# Fitting a minibinder to a TlpA family protein disulfide reductase

A site that mixes exposed nonpolar side chains with charged ones poses a chemical problem: a binder must cover the first kind while leaving the second with water or a polar partner. This site, on a bacterial TlpA family protein disulfide reductase, combined a loop bearing valine, phenylalanine, lysine and proline with a nearby histidine and helical glutamates.

Target sequence: MIESGNRVPDTRLLDRDGKRYALYDLLDRPTLVIVFKTTCSTCRLALPVYDRWRRYEPAVKVLAVSQDTPALTDGFYEDLGVGFETLYDEPPYAMSNAFGVIAVPSLALIEHGQVTWSGHGWVRAEAEELETLLATHAGRRPALVGADDLPVFKPG

Starting 70-residue minibinder: MVSLSELRKELIKILKKNGYDNPYFTNEQLYKASKGAVPFKYDPKDDDYYVSEEDAEKFLKYMKEQMGVN

In silico complex, binder last:
Amino acid sequence: MIESGNRVPDTRLLDRDGKRYALYDLLDRPTLVIVFKTTCSTCRLALPVYDRWRRYEPAVKVLAVSQDTPALTDGFYEDLGVGFETLYDEPPYAMSNAFGVIAVPSLALIEHGQVTWSGHGWVRAEAEELETLLATHAGRRPALVGADDLPVFKPG
Amino acid sequence: MVSLSELRKELIKILKKNGYDNPYFTNEQLYKASKGAVPFKYDPKDDDYYVSEEDAEKFLKYMKEQMGVN
Repeated sequence: MIESGNRVPDTRLLDRDGKRYALYDLLDRPTLVIVFKTTCSTCRLALPVYDRWRRYEPAVKVLAVSQDTPALTDGFYEDLGVGFETLYDEPPYAMSNAFGVIAVPSLALIEHGQVTWSGHGWVRAEAEELETLLATHAGRRPALVGADDLPVFKPG
Repeated sequence: MVSLSELRKELIKILKKNGYDNPYFTNEQLYKASKGAVPFKYDPKDDDYYVSEEDAEKFLKYMKEQMGVN
């Protein structure tokens, strides 16, 4: 995953109807980008947590990028009870490759065209760090994740 | 003394035995995940963390419990 301090590449993503968007046209505010796929057990754990972070909108935009089709993604969201603004990274996964995605879920917080936080897999302490940053942008206290039901660690 | 790098390699073996095909994580992620479970001591010459052999066993037990693996 692109490391903090690096400028994001301007890649293309598709909406559910196949319309193309330049990533830079979508980055009008601090944006958390979440890359996932529907066969990922760690994504199944993590996406419900990320869905609760939509509480920090509109200060931080939450944008999901699915490596799967809209139909598979809809089923995955229904199973999890989540709902994200979603774009699609179709084969050959140009956005994921440009971002250096090796494992999912992969996250990047982007501010002014630069990555200010990035990570992959599930590390509860990292999720706490990220939520604190999101909450700061929104002028709110983090409601983290102090739910002790979540594992400390689940690699992607 | 046992290094975090050695513990990472051992944990990868455990994860593979428990159904993970290609587990991918860094020493930094592992340190963050286990912070407070055992008293790691940082060595800047090696850029690594160290614990006693006793605490290395506690570390692996803790991580297994947290991850639900054997």

Nothing was measured in a laboratory; structures and outcomes alike were computed. Each step mutated the best binder so far, called the parent, and was compared with it.

## Step 1: Leu11Ile

Leu11, in the binder's first helix, only grazed target Phe153. Changing it to isoleucine seemed not to matter for predicted binding. The isomer made the same marginal contact, and the parent was kept.

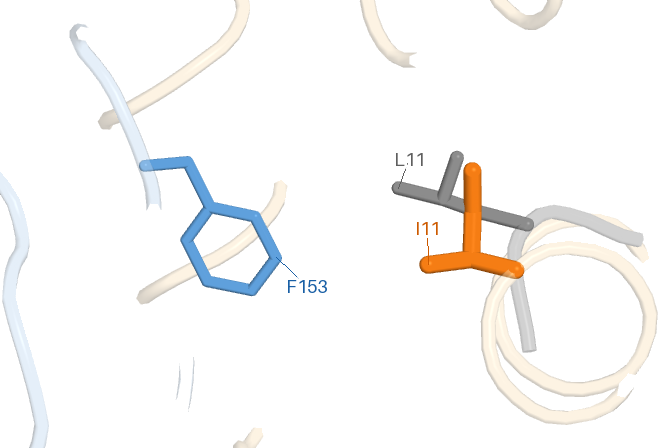
Leu11Ile beside target Phe153, with the old side chain gray, the new one orange and the target blue. These views use one predicted model apiece and draw its polar contacts as dashes; some don't hold up in repeat predictions, and the text doesn't count them.

## Step 2: Tyr24Gln + Phe25Val + Lys32Glu + Gln66Leu

In a binder loop, Tyr24 lay against target Ile102 and His120, and Phe25 against target Phe153 and Pro155. Lys32 formed a salt bridge with target Glu129, while Gln66 touched target Val152. The predicted effect of these mutations was much weaker binding. No reliable pose emerged. Lost aromatic surface and repulsion between glutamates were plausible causes, but could not be separated.

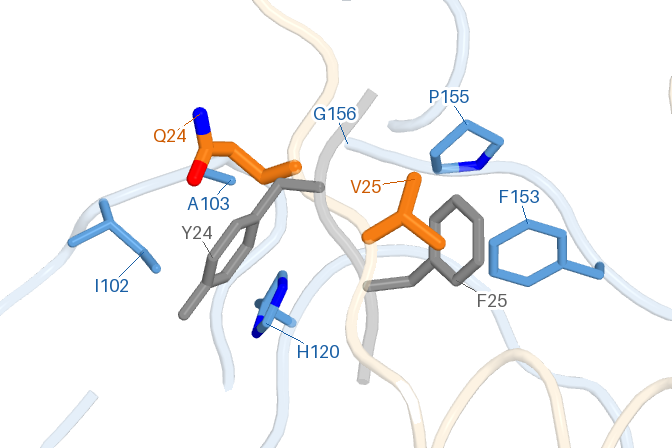
Tyr24Gln + Phe25Val near target Ile102, His120, Phe153 and Pro155.

## Step 3: Tyr62His

Tyr62, in the third helix, brushed target Val152. Histidine was predicted to leave the binder holding less tightly. The complex could not be placed with confidence, and so faint an original contact did not explain the loss.

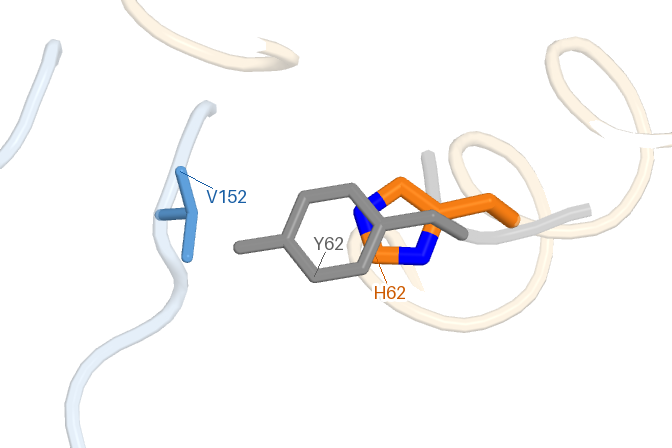
Tyr62His beside target Val152.

## Step 4: Phe25Ile + Gln29Arg + Ala33Trp + Met67His

Phe25, Ala33 and Met67 surrounded target Phe153, while Gln29, in the second helix, hydrogen-bonded to target His120 and Glu126. Together, the mutations strongly disfavored predicted binding. No dependable pose remained; the bulkier arginine and tryptophan may have crowded the interface.

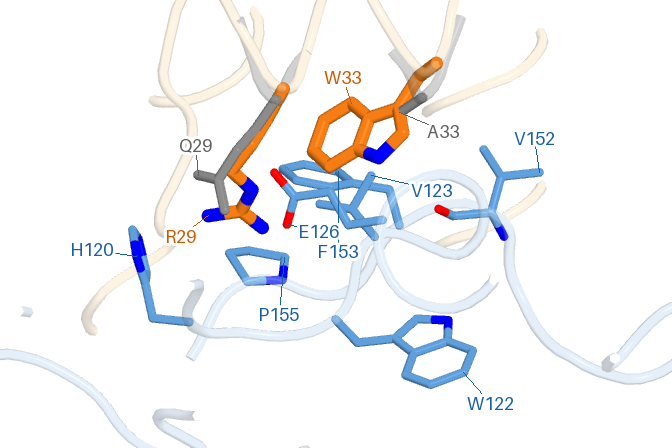
Gln29Arg + Ala33Trp laid onto the parent's pose, near target His120, Glu126 and Phe153.

## Step 5: Tyr24Thr

The ring of Tyr24 rested on target Ile102 and His120. With threonine in its place, predicted affinity held. Thr24 still touched Ile102 and made a backbone hydrogen bond to His120, although binder Gln29 lost a bond to that histidine. The ring appeared dispensable, but the parent stayed.

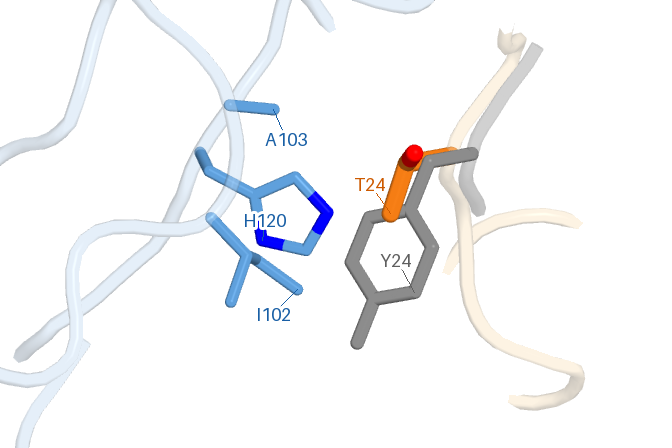
Tyr24Thr with target Ile102, Ala103 and His120.

## Step 6: Tyr20Phe + Phe25Leu + Gln29Glu + Ala33Gly

Loop residue Tyr20 hydrogen-bonded to target Lys154, and Gln29 to target His120 and Glu126; Phe25 and Ala33 touched target Phe153. When the mutations were introduced, the modelled complex was far weaker, with no trustworthy pose. A carboxylate facing Glu126, or a helix loosened by glycine, could have contributed.

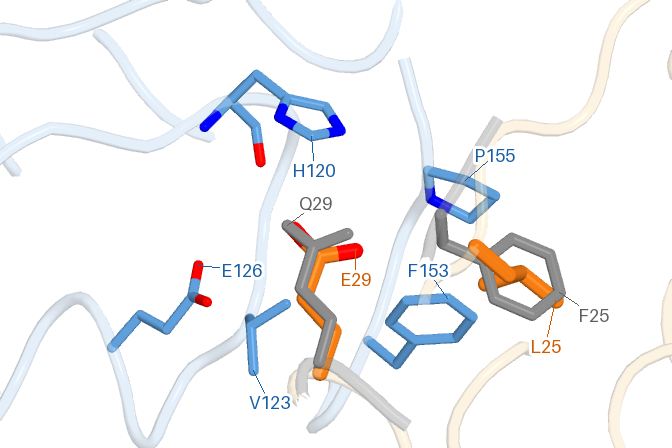
Gln29Glu + Phe25Leu laid onto the parent's pose, near target His120, Glu126 and Phe153.

## Step 7: Phe25Met + Ala33Leu + Tyr62Ile + Gln66Val

Phe25 and Ala33 met target Phe153, while Tyr62 and Gln66 bordered target Val152. The combination seemed to hurt predicted binding. Its pose was uncertain, and this step alone could not assign blame.

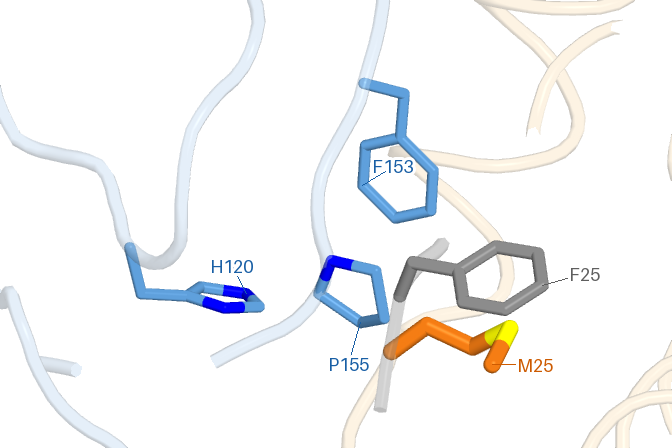
Phe25Met with target His120, Phe153 and Pro155.

## Step 8: Leu15Phe

Leu15, in the first helix, scarcely reached target Pro155. The expected effect of phenylalanine was neither stronger nor weaker binding. Its ring lay against target Phe153 and Pro155, and binder Leu30 and Met67 gained contacts with target Phe153 and Lys154, respectively. Extra contact was apparently insufficient, and the starting design remained the parent.

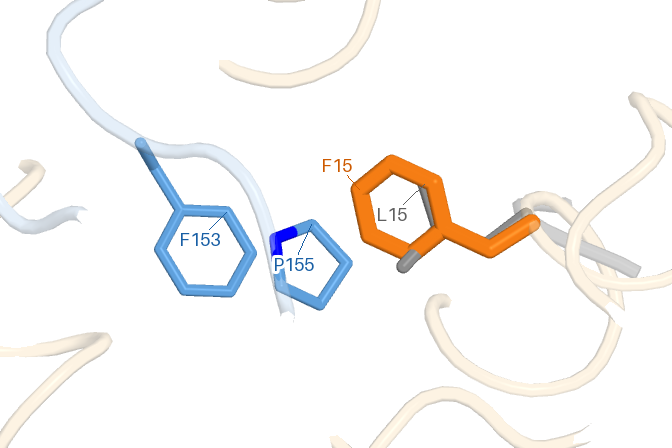
Leu15Phe with target Phe153 and Pro155.

## Step 9: Phe25Met

Phe25 spanned target Phe153 and Pro155. Methionine alone was predicted to make the binder hold far more tightly, and this variant became the parent. Met25 touched only Phe153, but binder Gln29 and Leu30 now met that ring too, while Gln29 lost its bond to target Glu126. The flexible side chain may have let its neighbors settle closer. The loss in step 7 therefore probably involved the accompanying mutations.

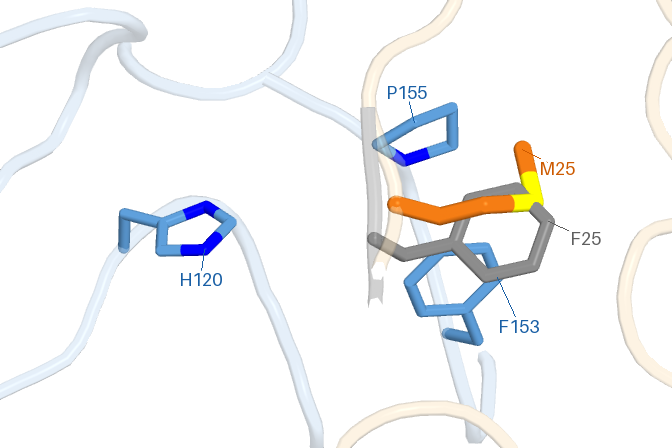
Phe25Met beside target His120, Phe153 and Pro155.

## Step 10: Lys9Asp + Tyr24Glu + Met25Phe + Phe59Trp

Tyr24 now touched target Ala103 and His120, and Met25 target Phe153; Lys9 and Phe59 had no lasting target contacts. With these mutations, predicted affinity fell. Glu24 met target Ile102, Ala103 and His120, and Phe25 regained target Pro155, but binder Gln29 lost its Phe153 contact and a bond to His120. Given step 9, removing methionine was the likeliest cause.

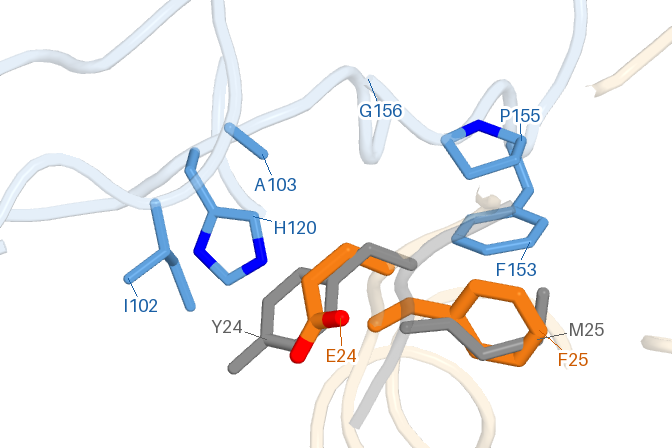
Tyr24Glu + Met25Phe near target Ile102, Ala103, His120 and Phe153.

## Step 11: Tyr24Val + Ala37Val + Gln66Asn + Asn70Asp

Tyr24 lay against target Ala103 and His120, and Gln66 against target Val152; loop residues Ala37 and Asn70 lacked steady target partners. With all four changed, the modelled complex was tighter, and the set was carried forward.

Binder Asn66 and Gly68 formed backbone-to-backbone hydrogen bonds with target Val152 and Phe153, respectively. Asp70 bonded to target Ser41 and formed a salt bridge with target Lys154. Val24 kept only Ala103, and Val37 made no steady contact. Backbone pairing may have secured the binder's tail, although no single mutation could be credited.

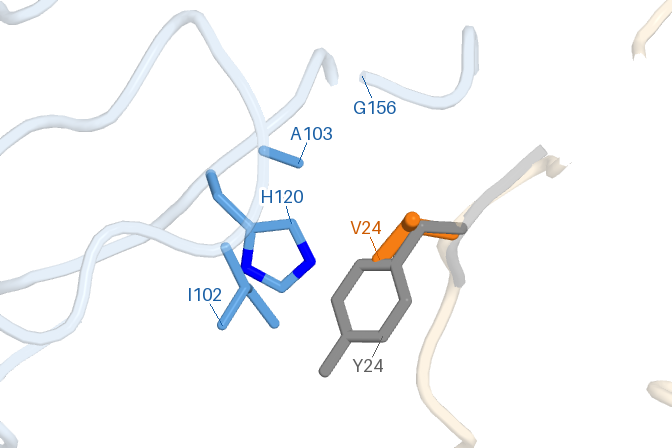
Tyr24Val with target Ile102, Ala103 and His120.

## Step 12: Asp70Asn

Terminal Asp70 engaged target Ser41 and Lys154. Restoring asparagine seemed to make no difference to predicted binding. Only a backbone hydrogen bond to Lys154 was present, suggesting that the salt bridge had not driven the previous gain. The parent kept aspartate.

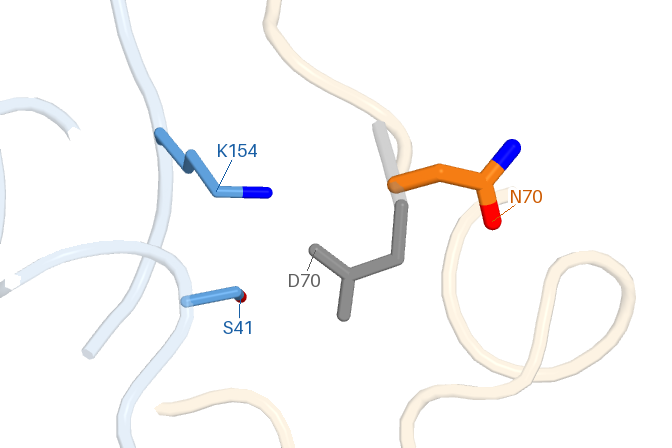
Asp70Asn with target Ser41 and Lys154.

## Step 13: Leu15Tyr

In this parent, Leu15 rested against target Pro155. The predicted effect of tyrosine was stronger binding, and it was retained. Tyr15 covered target Phe153 and Pro155, while binder Met63 gained target Val152. Broader packing may have helped, but phenylalanine had reached the same residues without benefit in step 8. Either the hydroxyl or the changed parent could explain the difference.

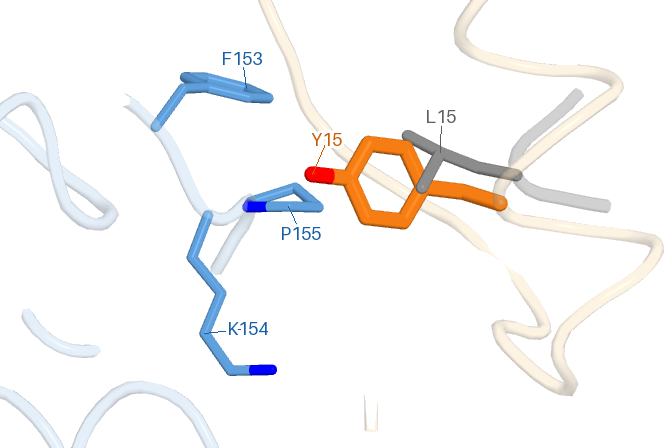
Leu15Tyr with target Phe153, Lys154 and Pro155.

## Step 14: Ala33Tyr + Asn66Gln + Met67Leu + Asp70Asn

Ala33 and Asn66 contacted target Val152, Met67 target Phe153, and Asp70 target Ser41 and Lys154. The mutations were predicted to leave the binder holding far less tightly, and no credible pose emerged. Asp70Asn alone had been harmless, so crowding by Tyr33 or disruption around binder positions 66 and 67 seemed likelier causes.

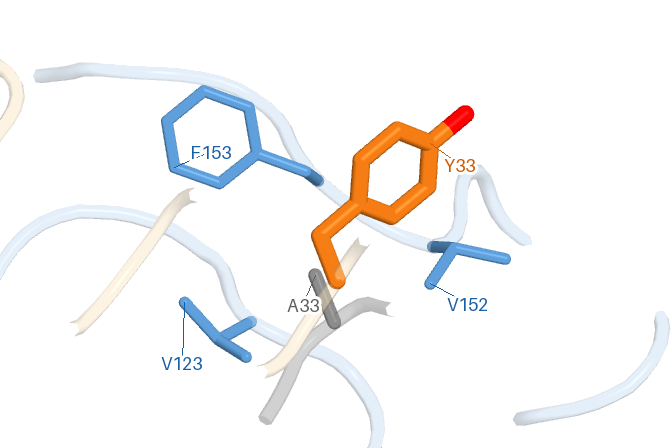
Ala33Tyr with target Val123, Val152 and Phe153.

## Step 15: Asp70Leu

Leucine replaced the aspartate that bonded to target Ser41 and Lys154. It had a neutral influence on predicted binding and was not kept. Like asparagine, it made just a backbone bond to Lys154, again suggesting that the charge added little, perhaps because water competes for exposed ion pairs.

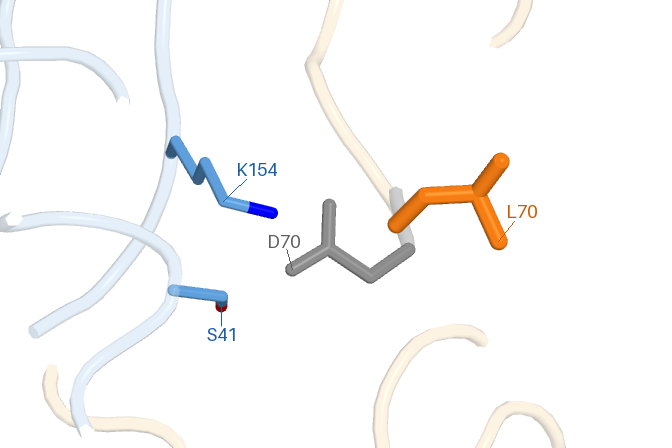
Asp70Leu with target Ser41 and Lys154.

## Step 16: Val24Ser

Val24 now lay against target Ile102 and Ala103. With serine there, predicted affinity held, and the parent stayed. Ser24 hydrogen-bonded to target His120 and paired its backbone with that of target Gly156, possibly offsetting the lost packing.

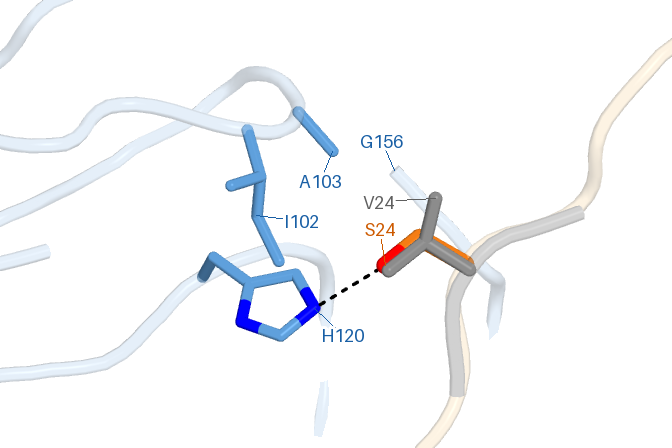
Val24Ser with target Ile102, Ala103, His120 and Gly156.

## Step 17: Lys45Glu

Binder Lys45 sat in a loop without persistent target contact. When its charge was reversed, the modelled complex was about as tight. Glu45 found no target partner either and was not retained. Binder Asp70 lost its bonds to target Ser41 and Lys154, again without evident cost.

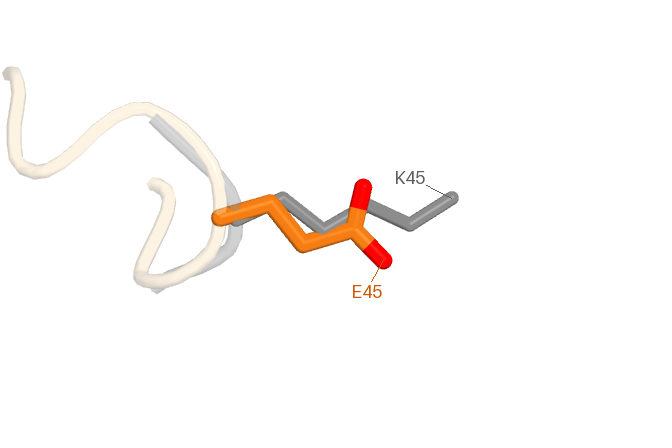
Lys45Glu, with no target residue close enough to be drawn.

## Step 18: Tyr20Trp

Tyr20 hydrogen-bonded to target Lys154 and touched target Pro155. Tryptophan seemed not to alter predicted binding, so the parent stood. The larger ring lay against both residues, perhaps replacing the hydrogen bond with packing of similar worth.

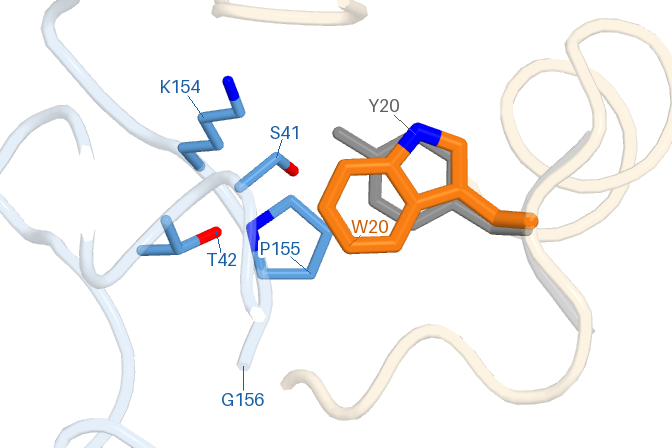
Tyr20Trp near target Ser41, Lys154, Pro155 and Gly156.

## Leu15Tyr + Tyr24Val + Phe25Met + Ala37Val + Gln66Asn + Asn70Asp

The best design combined steps 9, 11 and 13. Its interface was confidently modelled, and its predicted binding was far better than that of the starting design.

Final sequence: MVSLSELRKELIKIYKKNGYDNPVMTNEQLYKASKGVVPFKYDPKDDDYYVSEEDAEKFLKYMKENMGVD

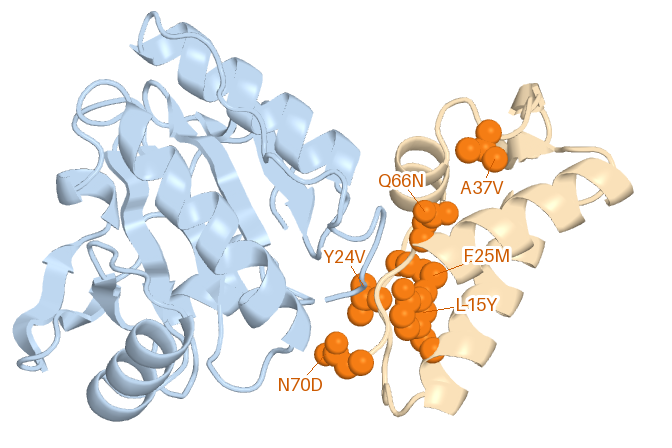
The final complex, with the target pale blue, the binder pale orange and side chains that differ from the start as orange spheres.

The predictions favored enclosing target Val152, Phe153 and Pro155 in nonpolar surface. The clearest preferences were flexible methionine at binder position 25 and tyrosine at 15. Binder Leu30, Met63 and Met67 completed the packing around Phe153, Tyr62 flanked Val152, and Asn66 and Gly68 paired with the target's backbone. On the polar side, binder Gln29 bonded to the backbone of target His120 and Lys32 paired with target Glu126 and Glu129, although neither was mutated alone.

Binder position 24 tolerated small side chains, position 20 accepted another large aromatic, and position 70 needed no charge. The predictions disfavored histidine at 62 and, on the weaker evidence of combined mutations, replacing Ala33, putting a charge at 29 or reversing the charge at 32.